Scientist: The target is a bacterial C_GCAxxG_C_C family protein: MSTAKIAGELFDEGLSCTRSVLQATGGSINQEVLAATAGFSCGIGKSGCLCGAITGGVMALGLNWRADRSADLIAAFKEAFETTCCRGLSKSYEWMSEEHQGNCRKLTVATAGMVEKLLYDLE

The starting nanobody, numbered sequentially, is: QVQLQESGGGLVQAGGSLRLSCAVSGITVSRFPTYWYRQAPGKQRELVAIILPLGGTYYADSAKGRFTISRDNTKNTVYLQMDNLKPEDTAVYYCNAENPSRNYWGQGTQVTVSS

A model of the two together, with the target as the first chain:
């Protein structure tokens, strides 16, 4: 099962975008690291930036000795979505609406796919 | 100094199984990505599997569903379980560990699958 599919399933189970991306990359993640994802979720406490899916991806890259690929994740995300800020990504949706959650799921799934490529040096 | 020592290769009939080991000294294997590669005579070395520091894994298409990479952190050892072996799996198998400064390679272990 791909990282993207796993991240979508975790999101559907109620996990934040940050935790969904991080956990979807697999492996053993201690509880303190998982707890730290709460600080990044919702665009860092609803401050409007940075997207929590990205911060989960950056955590996954760092924990897997791929921190040097973090800028590549940002570049890939901007190529796909133009901005990394929740304000821009969610501007058309009311907070917690069905449409907002659907957009967050899309971002989570896409980001998990980007992270997988970077973790394993895929195309 | 860093050393990677492969073992567990040999001759096996098609459909059989082998378990390769890569004993690592000089670095903590769980801190870095670890790879299995293989090289058949006259061919380029190709990736078989990857295990990441947190335990995430990746497999080349030729290995998916038949091979399993794993790691024992207490023994500082990486394994490749190879099931349902085919003659085309015949190759020298190498483990490889990466850090920013150097790639470390083992000497290789021969796997020969007879038809």

Colleague: Every structure and binding outcome discussed here is computed, not measured.

Scientist: What does Arg31→Lys/Leu54→His do to the binder?

Colleague: This mutant scores far below the starting design and has no reliable pose. Leu54 in CDR2 rests against target Ile29, Leu63 and Asn64, while Arg31 in CDR1 only grazes target Trp65. Polar histidine may suit that partly hydrophobic patch poorly, though either mutation could be responsible.

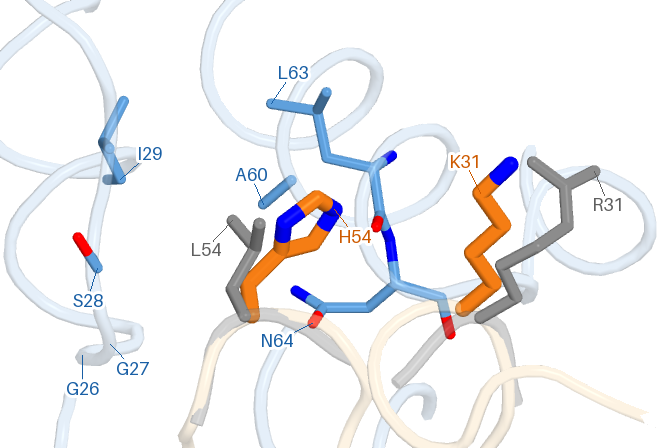
Leu54→His/Arg31→Lys overlaid on the parent's pose near target Ile29, Leu63 and Asn64, with old side chains gray, new ones orange and target residues blue. Throughout, dashed lines are the polar contacts of just the one model drawn; the description keeps to bonds found in a majority of the models.

Scientist: And Pro33→Arg/Tyr58→Asn?

Colleague: It is a better predicted binder and becomes the parent. Pro33 in CDR1 lies against target Trp65 and Arg66. Arginine keeps those contacts, hydrogen-bonds to the target's Asn64 and Leu119 backbones and forms a salt bridge with Asp121, perhaps outweighing repulsion from Arg66. In CDR2, Asn58 retains tyrosine's contact with target Tyr120 but loses Leu122.

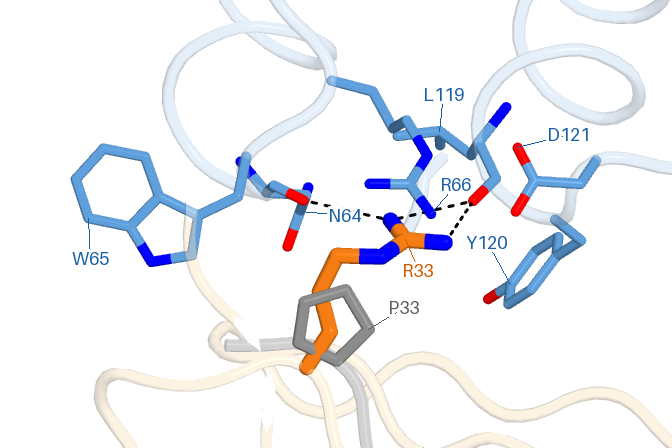
Pro33→Arg among target Asn64, Arg66, Leu119 and Asp121.

Scientist: How about Gly56→Leu/Thr57→Tyr in CDR2?

Colleague: The pair is predicted to be tolerated, scoring about level, so the parent stays. Leucine packs against target Thr25 and Gly27, where glycine offers little, but Tyr57 loses threonine's backbone hydrogen bond to target Tyr120. Gain and loss may cancel.

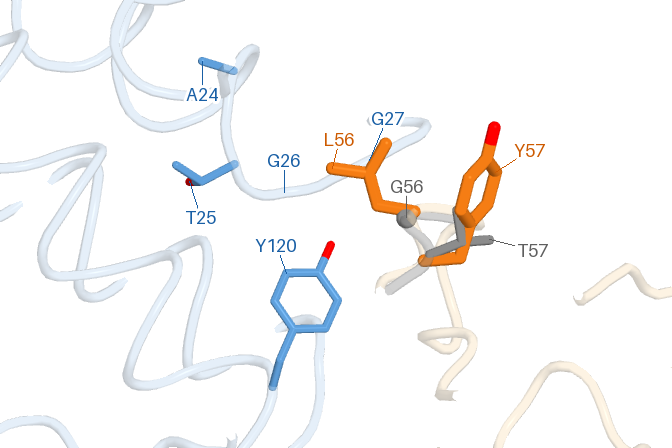
Gly56→Leu/Thr57→Tyr beside target Thr25, Gly27 and Tyr120.

Scientist: What happens with Arg33→Asn/Gly55→Pro?

Colleague: It is far inferior by the score, with no dependable placement. Asparagine is probably too short to reach Arg33's partners, and lacks its charge. Gly55 merely brushes target Gly27, but proline could distort CDR2.

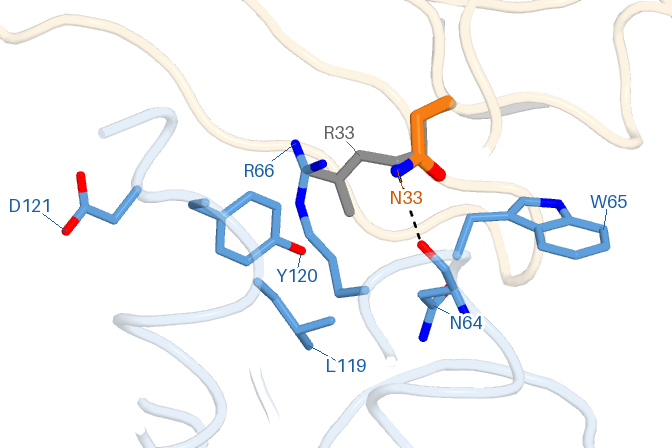
Arg33→Asn near target Asn64, Leu119 and Asp121.

Scientist: And Tyr35→Leu/Pro100→Val?

Colleague: This mutant scores above the parent and replaces it. Leu35 gives up tyrosine's hydrogen bond to target Arg66 and just skims Leu122. Position 100, in CDR3, shifts from target Trp65 to Asp68. Meanwhile, binder Arg33 trades its bond to the target's Asn64 backbone for bonds to those of Tyr120 and Asp121, and binder Arg31 packs against Trp65 instead of hydrogen-bonding to it. The benefit may therefore be indirect.

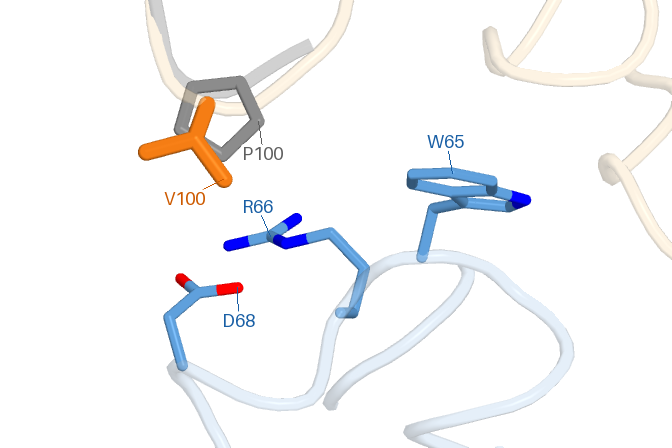
Pro100→Val near target Trp65 and Asp68, with the old binder overlaid on the new pose.

Scientist: What about Leu54→Ile/Asn99→Asp?

Colleague: The pair is predicted to be advantageous, and both mutations carry forward. Ile54 keeps the backbone hydrogen bonds to target Ser28 and Asn64 and the packing against Ile29 and Leu63, while adding packing against Asn64. Its different branching may fit better. Position 99 has no consistent target contact before or after, but its contribution cannot be excluded.

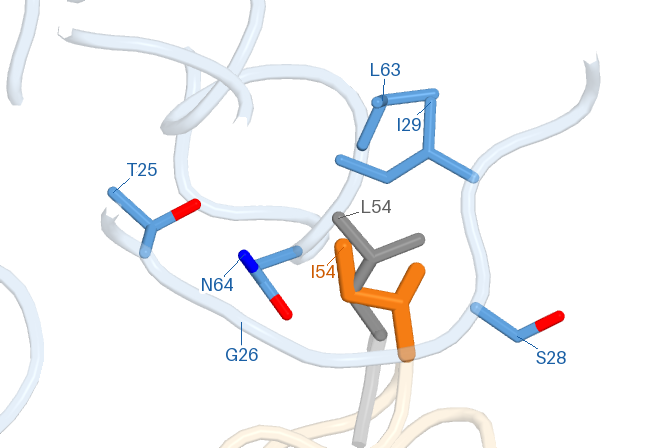
Leu54→Ile with target Ser28, Ile29, Leu63 and Asn64.

Scientist: How does Ile50→Val/Leu52→Ala fare?

Colleague: It is a much poorer predicted binder, and its pose is uncertain. Both original CDR2 residues press against target Tyr120, and Leu52 also meets Asn64 and Leu119. Shortening them probably removes hydrophobic packing.

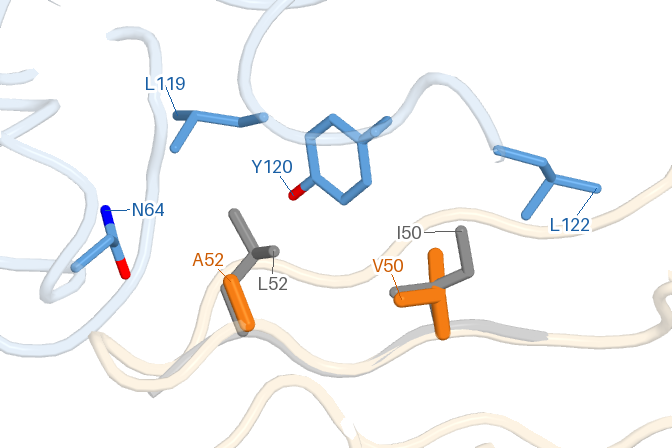
Ile50→Val/Leu52→Ala overlaid on the parent's pose near target Asn64, Leu119 and Tyr120.

Scientist: And Ile50→Thr/Asn58→Thr?

Colleague: That scores far below the parent, without a trustworthy pose. Ile50 and Asn58 both contact target Tyr120. Threonine is smaller and more polar than isoleucine, and branches earlier than asparagine, so either change might loosen the fit around the ring.

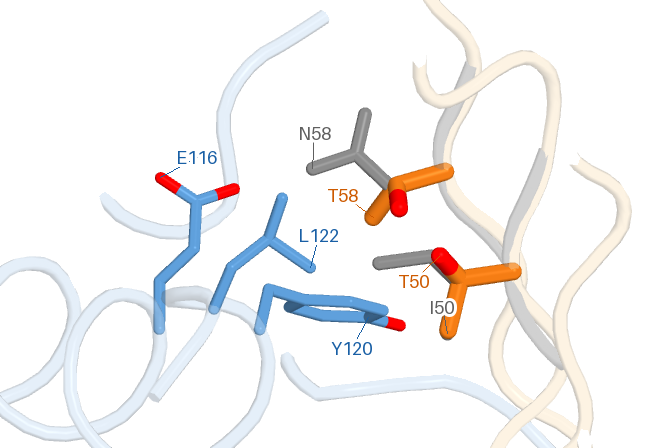
Ile50→Thr/Asn58→Thr overlaid on the parent's pose near target Tyr120 and Leu122.

Scientist: What does Gly55→Ile/Asn58→Leu do?

Colleague: It is predicted to be severely damaging, leaving the new contacts unknown. Isoleucine may crowd the target loop at Gly27, which glycine only brushes, while leucine removes a polar amide beside target Tyr120.

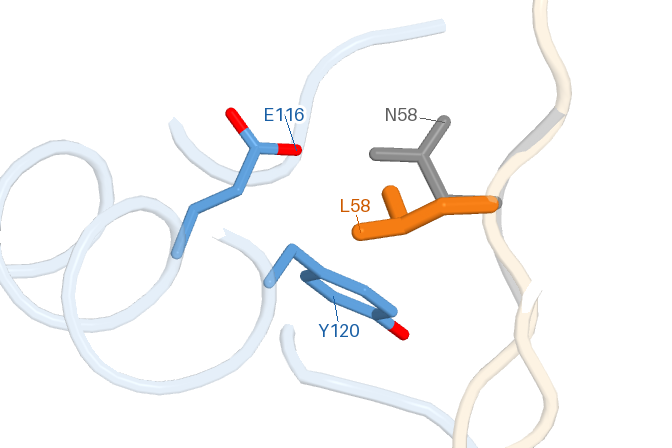
Asn58→Leu overlaid on the parent's pose near target Glu116 and Tyr120.

Scientist: And Arg31→Lys/Asn58→Ser?

Colleague: By the score it is greatly inferior, and it cannot be placed reliably. Lysine keeps the charge but lacks arginine's flat guanidinium group, which may suit the ring of target Trp65. Serine might fall short of target Tyr120, which asparagine reaches.

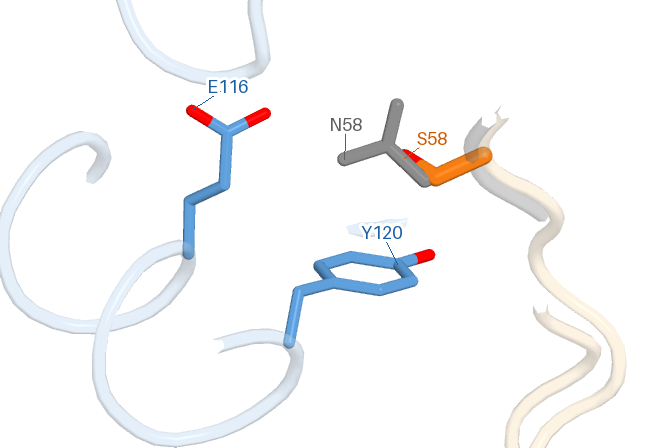
Asn58→Ser overlaid on the parent's pose near target Glu116 and Tyr120.

Scientist: How about Arg31→Met/Gly55→His?

Colleague: This is a far poorer predicted binder, with no settled pose. Methionine removes the positive charge beside target Trp65, and histidine adds bulk near target Gly27, where the binder's loop may need glycine's small size or flexibility.

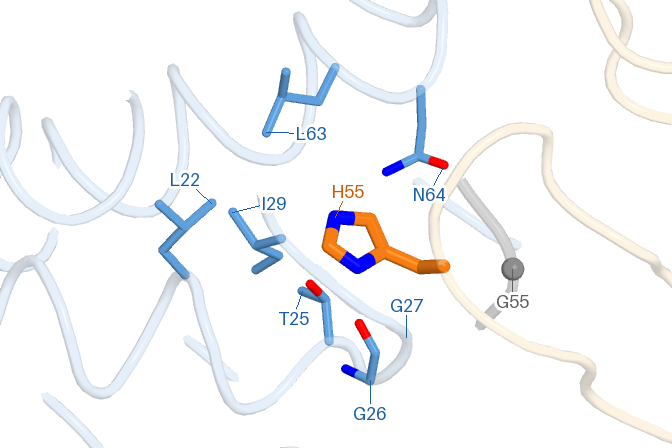
Gly55→His near target Thr25, Gly26 and Gly27.

Scientist: What comes of Leu52→Tyr/Gly56→Phe?

Colleague: The mutant scores far below the parent, and its position is unresolved. Leu52 fits among target Asn64, Leu119 and Tyr120, while Gly56 lightly touches target residues 25 to 27 and Tyr120. Two aromatic rings may overfill this space. Leucine is tolerated at 56 in an earlier parent, so glycine may not be essential there.

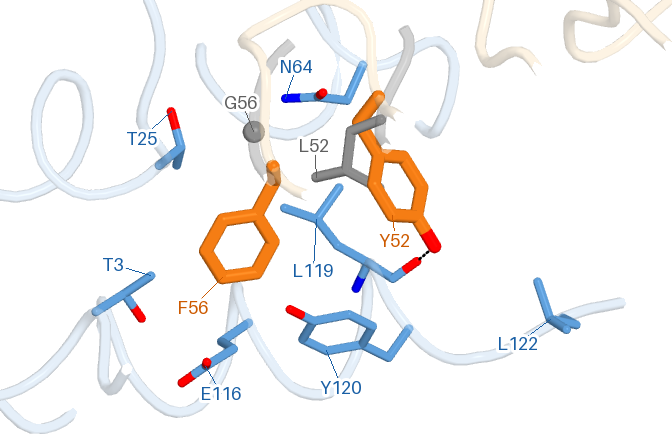
Leu52→Tyr/Gly56→Phe among target Thr25, Asn64, Leu119 and Tyr120.

Scientist: And Arg33→Ser/Val100→Ala?

Colleague: Together they are predicted to be highly damaging, and no convincing pose emerges. Serine is unlikely to reach the backbone of target Leu119, Tyr120 and Asp121 as arginine does. Alanine also offers less surface than valine to target Asp68.

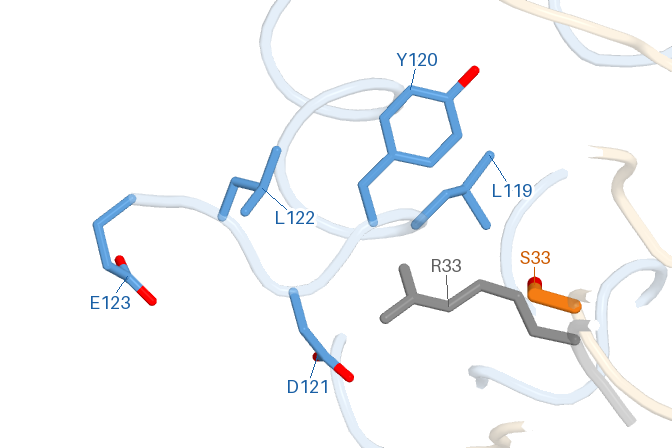
Arg33→Ser beside target Leu119, Tyr120 and Asp121.

Scientist: What about Arg31→Ala/Leu35→Phe in CDR1?

Colleague: It is much inferior by the score, with uncertain placement. Alanine removes most of the side chain lying against target Trp65. Leu35 hardly meets target Leu122, and earlier parents accommodate tyrosine there, so position 31 is the likelier cause, though that is unproven.

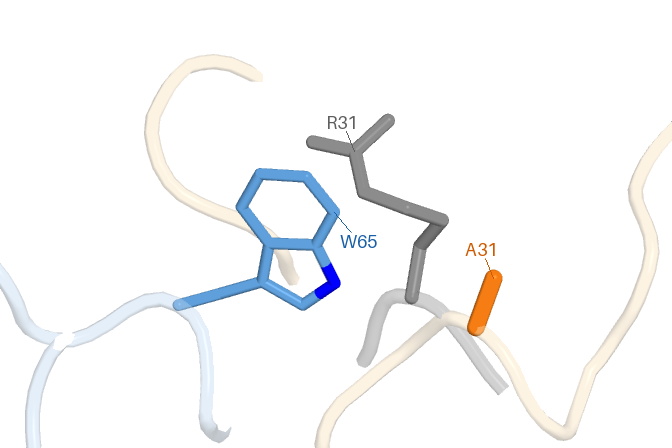
Arg31→Ala beside target Trp65.

Scientist: How does Arg31→Lys/Ile54→Val compare?

Colleague: It scores far below the parent and lacks a reliable pose, although both mutations are conservative. Valine may fill the patch at target Ile29 and Leu63 less fully, and lysine may again be a poor substitute against target Trp65.

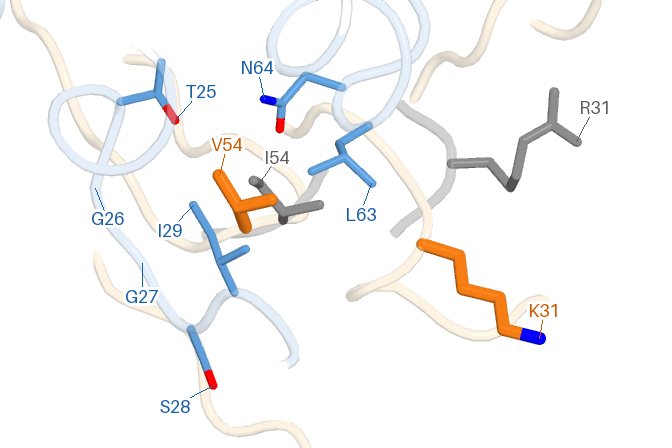
Arg31→Lys/Ile54→Val with target Ser28, Ile29, Leu63 and Asn64.

Scientist: And Arg31→Asn/Leu52→Val?

Colleague: That gives a much poorer predicted binder, whose contacts cannot be assigned. Both side chains shorten, plausibly pulling position 31 away from target Trp65 and position 52 away from target Leu119 and Tyr120.

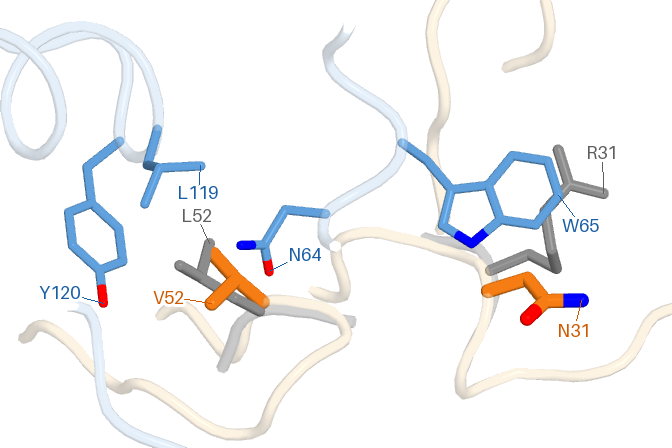
Arg31→Asn/Leu52→Val near target Trp65, Leu119 and Tyr120.

Scientist: What happens with Arg31→Gly/Leu52→Lys?

Colleague: The pair is predicted to be very damaging, with no credible placement. Glycine leaves no side chain for target Trp65, and lysine would put a charge into leucine's largely hydrophobic seat against target Leu119 and Tyr120.

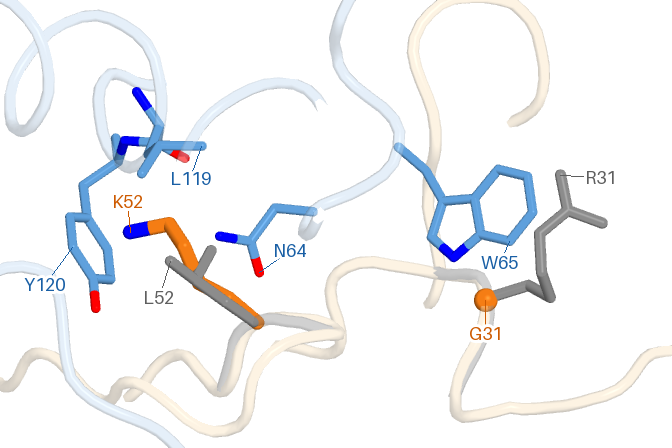
Arg31→Gly/Leu52→Lys overlaid on the parent's pose near target Trp65, Leu119 and Tyr120.

Scientist: And Pro53→Leu/Gly55→Thr?

Colleague: It scores far lower than the parent, and its pose is in doubt. Pro53 rests on target Asn64 and Trp65, while Gly55 grazes target Gly27. Rigid proline and flexible glycine may together shape the turn that presents binder Ile54.

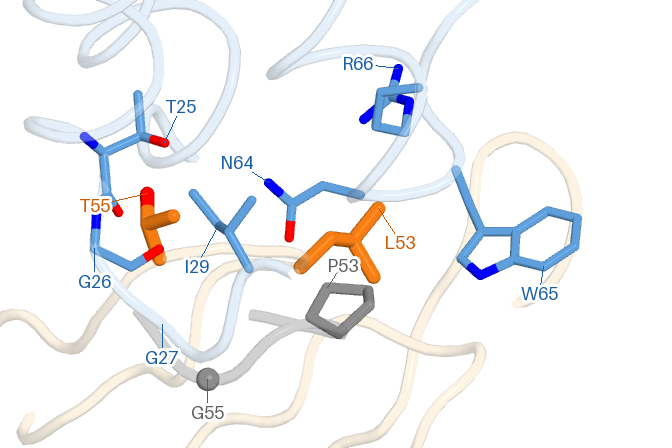
Pro53→Leu/Gly55→Thr overlaid on the parent's pose near target Gly27, Asn64 and Trp65.

Scientist: Which design is best overall?

Colleague: The one carrying Pro33→Arg/Tyr35→Leu/Leu54→Ile/Tyr58→Asn/Asn99→Asp/Pro100→Val. It scores far above the start and has a confidently predicted interface: QVQLQESGGGLVQAGGSLRLSCAVSGITVSRFRTLWYRQAPGKQRELVAIILPIGGTNYADSAKGRFTISRDNTKNTVYLQMDNLKPEDTAVYYCNAEDVSRNYWGQGTQVTVSS

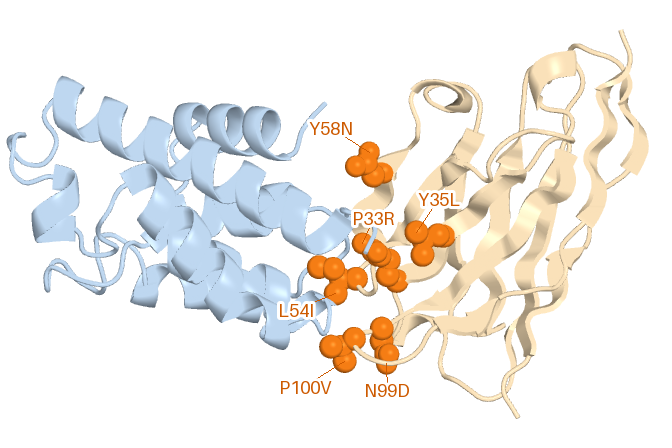
The final complex, with the target pale blue, the binder pale orange and side chains differing from the start as orange spheres.

Scientist: So what does this target want from a binder?

Colleague: The predictions favor a closely fitted, aliphatic CDR2: Ile50 and Leu52 against target Tyr120, and Ile54 against target Ile29 and Leu63, flanked by Pro53 and Gly55. Backbone hydrogen bonds at binder positions 54 and 57 accompany that packing, and Asn58 also meets target Tyr120. In CDR1 they favor two arginines, Arg31 lying on target Trp65 and Arg33 reaching the target backbone from Leu119 to Asp121. The binder's Val100 and framework Leu47 add packing against target Asp68 and Leu122, respectively.

They disfavor replacing either arginine or Asn58, shrinking positions 50, 52 or 54, putting a charge or aromatic ring at 52, and disturbing Pro53 or Gly55. Because every mutant carries two mutations, each preference at a single position remains an inference.